A binder to this site on a helix-turn-helix domain protein faces a mixed chemical problem. Its helices and loops present arginines, aspartates and a glutamine beside a few nonpolar side chains, and any polar group that is buried needs a partner in place of water.

Target: MSKVKHKIHYSKLKLARIRAGISQQELSDRSGVPVKSIGNLEQLRRDINRCRVDIVFRLAQALDCSMEDLLDLEKVSYKKG

Starting antibody Fv: VH: QVQLVQSGAEVKKPGASVKVSCKASGYTFIVYSLNWMRQAPGQGLEWMGWITTYTGYTTYADKFQGRVTFTLDTSISTAYMELSRLRSDDTAVYYCARVQRRPGKGPGWPGIWGQGTLVTVSS VL: DVVMTQSPLSLPVTLGQPASISCRSSQSVENLVGDSRLHWYLQKPGQSPQLLIYLVSNRASGVPDRFSGSGSGTDFTLKISRVEAEDVGVYYCMQNLHSPYTFGQGTKLEIK

Here is the predicted structure of the unmutated complex.
């Protein structure tokens, strides 16, 4: 069964990281989340919606954004920009 | 009501250290990062760095690296900035500021500022 | 370090007249998705700085619509359509794309 794959600019975690202008390693250092986990989440090998809330919270603070900015919710289809 | 209340003015001699406190209220402290800035008398604003309040990760402007330390006491919603080996050109008002952000707009920016703490370094 | 250069540094204005402040950065402050990370602060006499405009053109809560911001890349402008007495103070632009984050030198707006 194939997952719907987001284009690189539609992965909300990657978009937030690129907006912050930092590497995956720097995000790892700031958040305490392993760099391999960040890579898997950005490439949609792991579903960020299924992460522990603590993990998403650490990533959000490291990127200086809200947890809703990182989750793959259906309201992504209504955003313009 | 989001508020940052800083410790009072200090007078220090060259070579000493100063520790400025910044107590937050009106919001959940660990949700928003804090920035530190300073402003020498009659001069402009200078960014010193920031700290994440949940993980305690610090970023210091290179100019202050090795002399400045940011710390937290989350049990009392308070951040601290300590500057060591003070010089006369460290005389300034020191500010903490909470990040403000908007959904989908990426990293935040300094929003609400504390009232400032004057640190005077004189021989 | 990204240098933010403001012009003019001193801006005497007659009440009710427009004012315009320029801010130029030594490097682009535009991120990879096209957002310019440029903000404006006002420091009224004896007060802490307060956020006026974020991300070039968005007014902070409570900021009157006579304030507007524009620009992109390296060139930015803050405009006040009709200056009021409460607008007196020092205006700073600030970029937070490149570490260290940097402010302009400030523009002192005075009523003449």
């Amino acid at each position: 069964m194939s997952k719907v794959k987001h284009k690189i600019h539609y992965s909300k975690l990657k978009l937030a990281r690129i907006r912050a202008g930092i590497s995956q390693q720097e995000l790892s250092d700031r958040s305490g989340v392993p760099v391999k986990s960040i890579g898997n989440l950005e490439q949609l090998r792991r579903d960020i919606n299924r992460c522990r809330v603590d993990i998403v919270f650490r990533l959000a603070q490291a990127l200086d954004c809200s947890m809703e900015d990182l989750l793959d919710l259906e309201k992504v289809s209504y955003k313009k920009g | 009501q989001v508020q940052l209340v800083q410790s009072g003015a200090e007078v220090k001699k060259p070579g000493a250290s100063v520790k400025v406190s910044c107590k937050a209220s009106g919001y959940t402290f660990i949700v928003y990062s804090l920035n530190w800035m300073r402003q020498a008398p009659g001069q402009g604003l200078e960014w010193m760095g920031w700290i994440t309040t949940y993980t305690g990760y610090t970023t210091y402007a290179d100019k202050f690296q090795g002399r400045v330390t940011f710390t937290l006491d989350t049990s009392i919603s308070t951040a601290y900035m300590e500057l060591s080996r003070l010089r006369s050109d460290d005389t300034a008002v020191y500010y903490c500021a909470r990040v403000q952000r908007r959904p989908g707009k990426g990293p935040g920016w300094p929003g609400i500022w504390g009232q400032g703490t004057l640190v005077t370094v004189s021989s | 370090d990204v240098v933010m250069t403001q012009s003019p540094l001193s801006l005497p204005v007659t009440l009710g007249q427009p004012a315009s402040i320029s801010c130029r950065s030594s490097q682009s402050v535009e991120n990879l998705v096209g957002d310019s990370r440029l903000h404006w602060y006002l420091q009224k006499p004896g007060q802490s700085p307060q956020l006026l405009i974020y991300l070039v053109s968005n007014r902070a809560s409570g900021v009157p619509d006579r304030f507007s911001g524009s620009g992109s890349g390296t060139d930015f402008t803050l405009k006040i359509s009709r200056v009021e007495a409460e607008d007196v103070g020092v205006y700073y632009c600030m970029q937070n794309l490149h570490s260290p984050y940097t402010f302009g030198q400030g523009t002192k707006l005075e009523i003449k």

All structures and outcomes here are computed from modeled interfaces, not measured. Binder residues are marked HC (heavy chain) or LC (light chain) and numbered sequentially along each chain; unmarked residues are the target's. Each trial alters the best design so far, called the template.

At the start, the first two HC loops hydrogen-bond to Gln61 and cover Arg30, Phe57 and Arg58. The third reaches Arg19, Ala20, Asp64 and Cys65, while the LC meets Ile18 and Arg19.

Trial 1 combines HC T52N, HC Y54F and LC D35Q, and ranks worse than the template. HC Asn52 hydrogen-bonds to Gln61, but HC positions 30, 53 and 54 lose their bonds to it. Neutral LC Gln35 gives up the salt bridge to Arg19. These losses may outweigh a new bridge from HC Arg101 to Asp64.

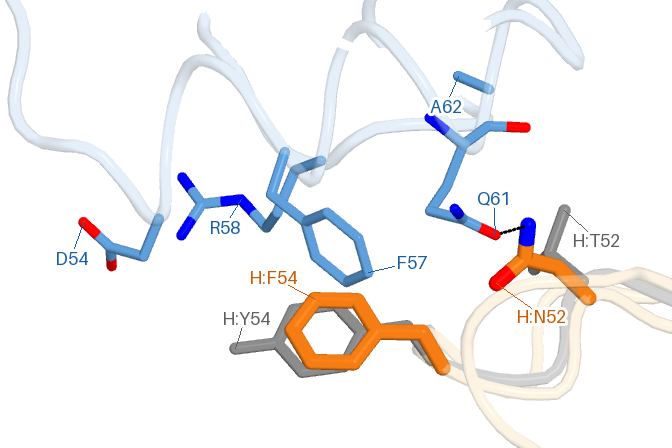
HC Y54F and HC T52N near Phe57, Arg58 and Gln61, with old side chains gray, new ones orange and target residues blue. Throughout, dashed lines are the polar contacts of just the one model drawn; some don't hold up in repeat predictions, and the text doesn't count them.

In trial 2, HC Y54F, HC T55L and HC G106A are together computed to be unfavorable. HC Leu55 still lies against Arg58 but lacks the hydroxyl that can bond to the Arg30 backbone. HC Phe54 keeps the ring contacts and HC Ala106 adds one with Cys65, yet the HC Thr53 side chain releases Gln61 and HC Gly108 loses its backbone pairing with Asp64. Extra packing seems a poor exchange for these hydrogen bonds.

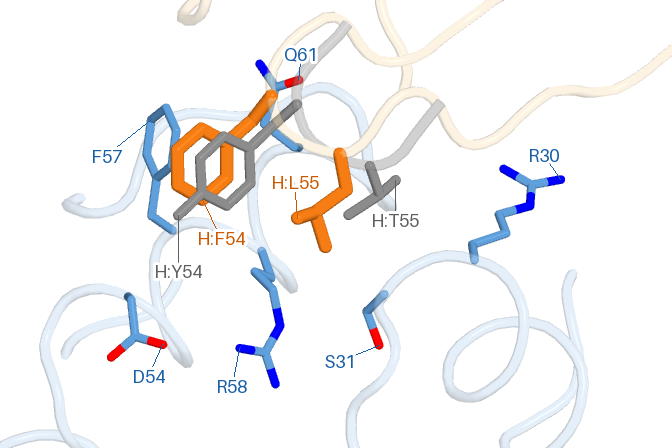
HC Y54F and HC T55L beside Arg30, Phe57, Arg58 and Gln61.

Trial 3, with HC S33G, HC K105Y and LC D35E, scores above the template. LC Glu35 keeps the Arg19 salt bridge and also rests against that residue, plausibly through its extra methylene. HC Tyr105 reaches Ser2, where the lysine had no lasting partner, and HC Gly33, like the serine, only grazes Gln61. Their separate contributions are unknown, and all three are carried forward.

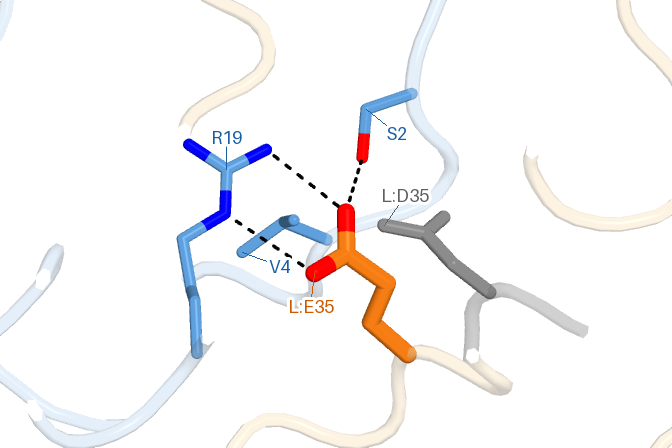
LC D35E with Ser2, Val4 and Arg19.

Trial 4 introduces HC W50F, HC T58A and HC R102E, a set predicted to be beneficial. The smaller ring of HC Phe50 still covers Arg30, while HC Tyr54 gains packing with Gln61 and HC Thr55 with Ser31. Neither HC Ala58 nor HC Glu102 holds a target contact, and backbone bonds to Asp69 disappear, so the contacts explain the gain only partly. This becomes the template.

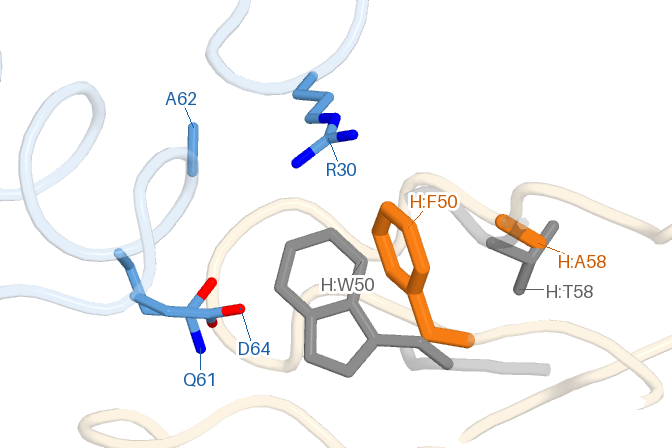
HC W50F and HC T58A, shown with Arg30, Gln61, Ala62 and Asp64.

The replacements in trial 5, HC F50L, HC Y57W and HC Y105P, are predicted to destabilize the complex strongly. HC Leu50 no longer reaches Arg30, and HC Trp57 keeps Arg30 but loses Asp29. HC Pro105 makes new contacts with Lys12, Leu15 and Ala16. Aromatic faces suit arginine's flat, charged group, so removing the ring at HC position 50 may cost more than the proline adds.

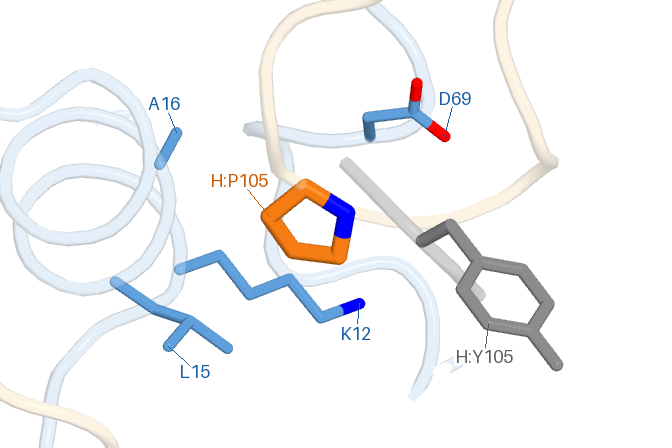
HC Y105P near Lys12, Leu15 and Ala16, with the old binder superimposed on the new pose.

With HC T53D, HC G106K and LC E35W, trial 6 ranks far worse. The variant cannot be placed reliably on the target, so its contacts are unknown. Possible causes are the loss of the threonine that bonds to Gln61, the loss of the charge paired with Arg19, and a lysine placed near that arginine.

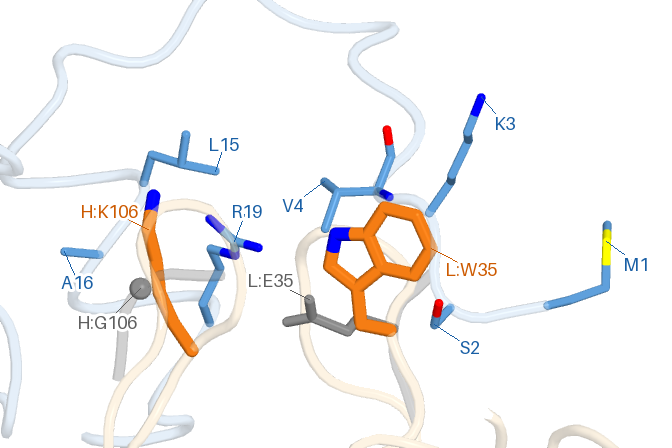
HC G106K and LC E35W near Ser2, Leu15, Ala16 and Arg19, with the variant overlaid on the template's pose.

Trial 7 makes HC G33S, HC F50W and HC R101K, and scores below the template. HC Ser33 gains a hydrogen bond to Asp64, HC Trp50 stays on Arg30, and HC Lys101 adds a bond to the Cys65 backbone. The only loss is between HC Thr55 and Ser31, so the contacts offer little explanation.

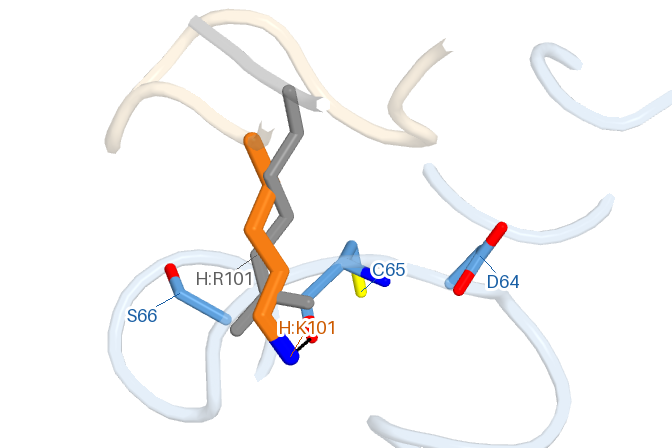
HC R101K beside Asp64, Cys65 and Ser66.

Trial 8 takes just HC F50W and HC R101K, and is computed to be strongly unfavorable. The tryptophan spreads from Arg30 onto Ala62 and Asp64, and the lysine again bonds to Cys65, so broader contact is no guarantee of a better design. Comparison with trial 7 suggests that HC Ser33 softens this pair's penalty, perhaps through its bond to Asp64.

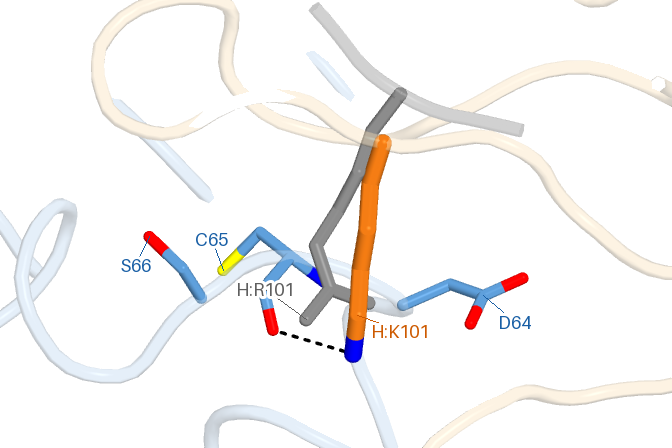
HC R101K with the target loop of Asp64, Cys65 and Ser66.

In trial 9, the combination of HC Y105F, LC L32V and LC S57P is predicted to be deleterious. LC Val32 retains Ile18, HC Phe105 loses a marginal contact with Arg19, and LC Pro57 makes no lasting contact. Elsewhere, HC Phe50 leaves Arg30 and the HC Thr53 side chain releases Gln61, which suggests an indirect cost.

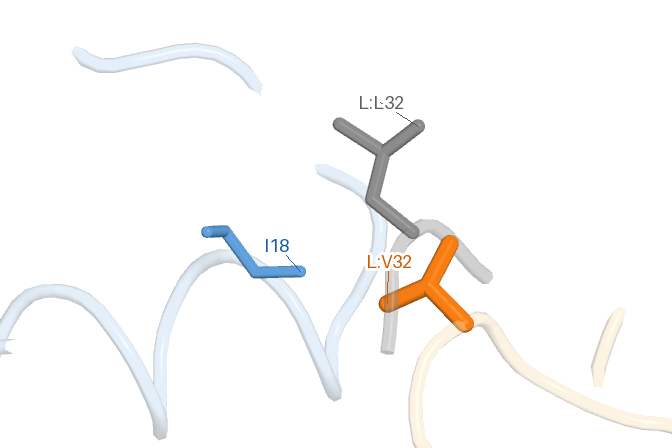
LC L32V next to Ile18.

Trial 10 pairs HC P110I with LC S99T and is predicted to stabilize the complex. Neither old side chain engages the target; HC Ile110 does not either, and LC Thr99 only brushes Arg30. HC Arg101 gains contact with Ser66, while contacts with Ser31 and Leu15 lapse. An effect on loop shape is possible, though the contacts do not establish it. Both replacements enter the template.

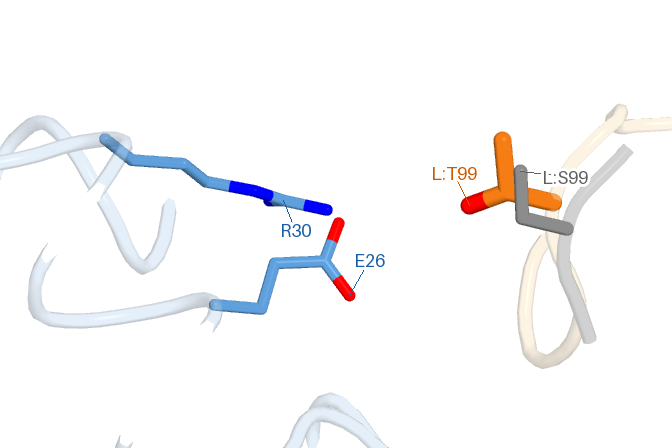
LC S99T with Glu26 and Arg30.

Trial 11, carrying HC T52N, HC Y105G and HC P107V, scores far below the new template. HC Asn52 adds a hydrogen bond to the Arg30 backbone and HC Gly105 one to Asp69, but HC Val107 loses Ala20. Backbone bonds from HC Tyr54 to Gln61 and HC Gly108 to Asp64 also break. Adding glycine while removing proline may leave the third HC loop too flexible.

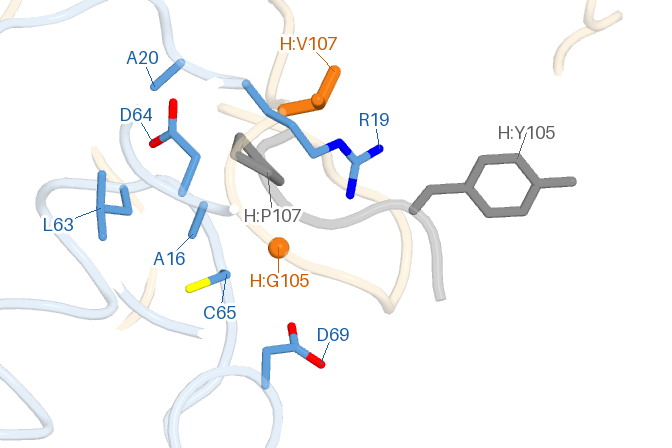
HC P107V and HC Y105G near Arg19, Ala20, Asp64 and Asp69.

For trial 12, HC I30T, HC V31L and HC G106L are predicted to be strongly deleterious as a group. The first two preserve their respective contacts with Gln61 and Phe57. HC Leu106 settles against Ala16, Arg19, Cys65 and Asp69 and bonds to Arg19, while HC Tyr105 loses its own bond there. The richer contacts do not explain the drop; glycine may allow a loop conformation that larger residues strain.

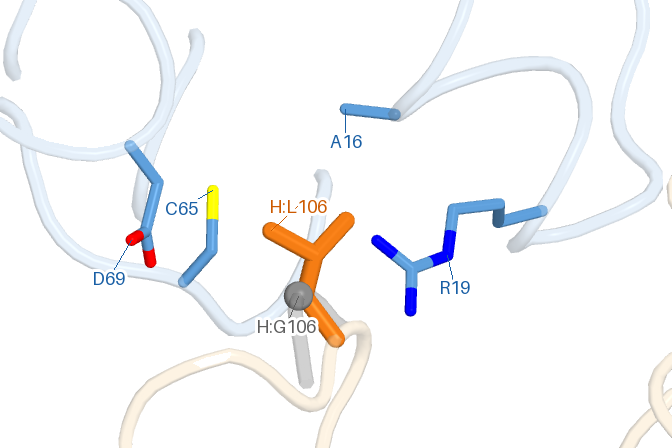
HC G106L among Ala16, Arg19, Cys65 and Asp69.

Trial 13 brings HC T52N and HC R101V, and ranks worse. HC Val101 keeps the arginine's contacts with Cys65 and Ser66. HC Asn52 bonds to Gln61, but the backbones of HC Thr53 and HC Tyr54 stop doing so. As in trials 1 and 11, the asparagine may disturb its neighbors' hold on this glutamine.

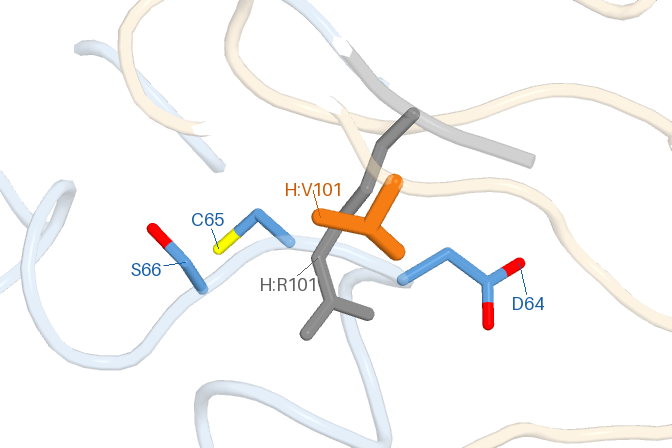
HC R101V beside Asp64, Cys65 and Ser66.

In trial 14, HC T53P, HC P107V and LC E35D are computed to be highly unfavorable. Proline has neither a backbone NH nor a hydroxyl, and HC Pro53 loses the threonine's bonds to Gln61, a plausible main cost. LC Asp35 keeps the Arg19 salt bridge without the packing, while HC Val107 retains Arg19 and Ala20.

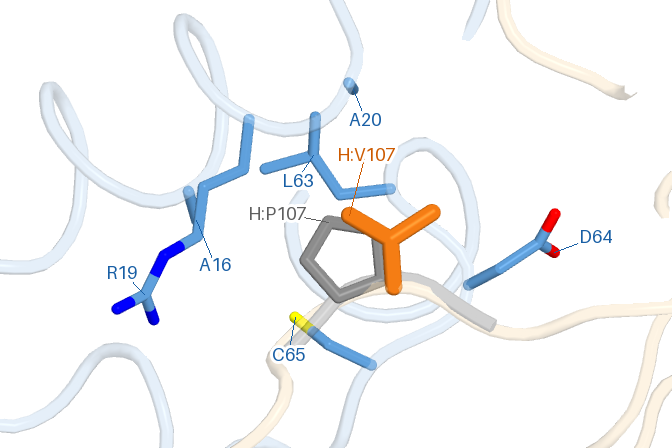
HC P107V with Arg19, Ala20, Leu63 and Asp64.

Trial 15 applies HC G33S, HC F50W and HC R101K to the current template and scores below it. As in trial 7, the serine bonds to Asp64, the tryptophan covers Arg30 and the lysine bonds to the Cys65 backbone. HC Lys101 also trades the arginine's Ser66 contact for Asp64, but no clear cause emerges.

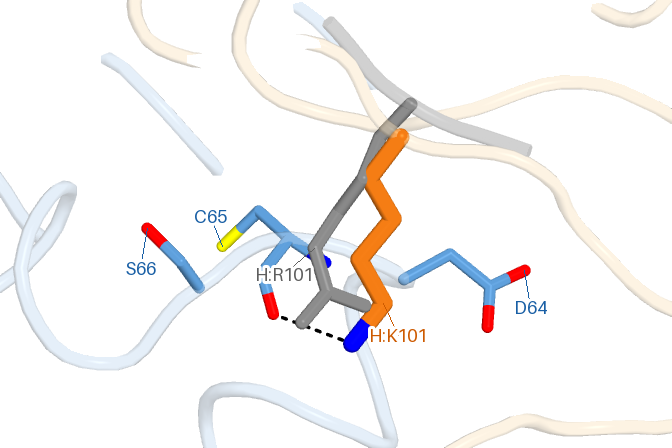
HC R101K near Asp64, Cys65 and Ser66.

The best design is that of trial 10, which ranks far better than the start and has a confidently predicted interface. It carries HC S33G, W50F, T58A, R102E, K105Y and P110I, with LC D35E and S99T.

Final design: VH: QVQLVQSGAEVKKPGASVKVSCKASGYTFIVYGLNWMRQAPGQGLEWMGFITTYTGYATYADKFQGRVTFTLDTSISTAYMELSRLRSDDTAVYYCARVQREPGYGPGWIGIWGQGTLVTVSS VL: DVVMTQSPLSLPVTLGQPASISCRSSQSVENLVGESRLHWYLQKPGQSPQLLIYLVSNRASGVPDRFSGSGSGTDFTLKISRVEAEDVGVYYCMQNLHTPYTFGQGTKLEIK

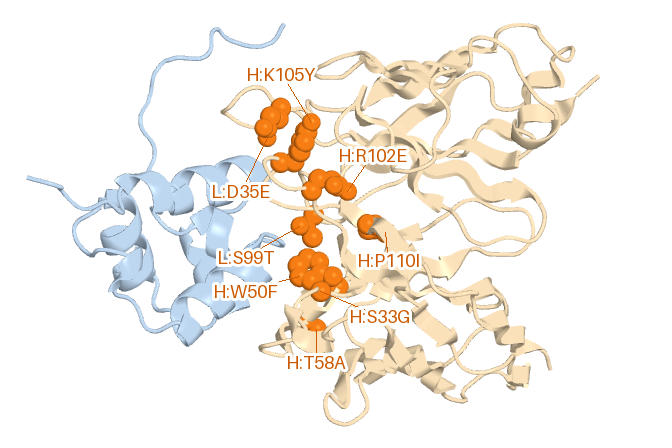
The whole final complex, with the target pale blue, the binder pale orange and side chains that differ from the start as orange spheres.

Because replacements come in groups, preferences at single positions remain inferences. The predictions favor a hydrogen-bond network around Gln61, built from the HC Thr53 hydroxyl and the backbones of HC Ile30, HC Thr53 and HC Tyr54. Around it they favor aromatic rings, with HC Tyr54 on Phe57 and Arg58 and both HC Phe50 and HC Tyr57 on Arg30, whose backbone bonds to the small, polar HC Thr55. Arg19 appears best served by the long acidic side chain of LC Glu35. In the third HC loop, the favored arrangement has HC Arg101 along Cys65 and Ser66, HC Pro107 on Arg19 and Ala20, and HC Gly108 paired with the Asp64 backbone.

The predictions disfavor designs with asparagine at HC position 52, a side chain at HC position 106, no negative charge at LC position 35, or replacements of HC Phe50, HC Thr53, HC Arg101 or HC Pro107. On this target they favor preserving polar pairings and loop geometry over simply adding contacts.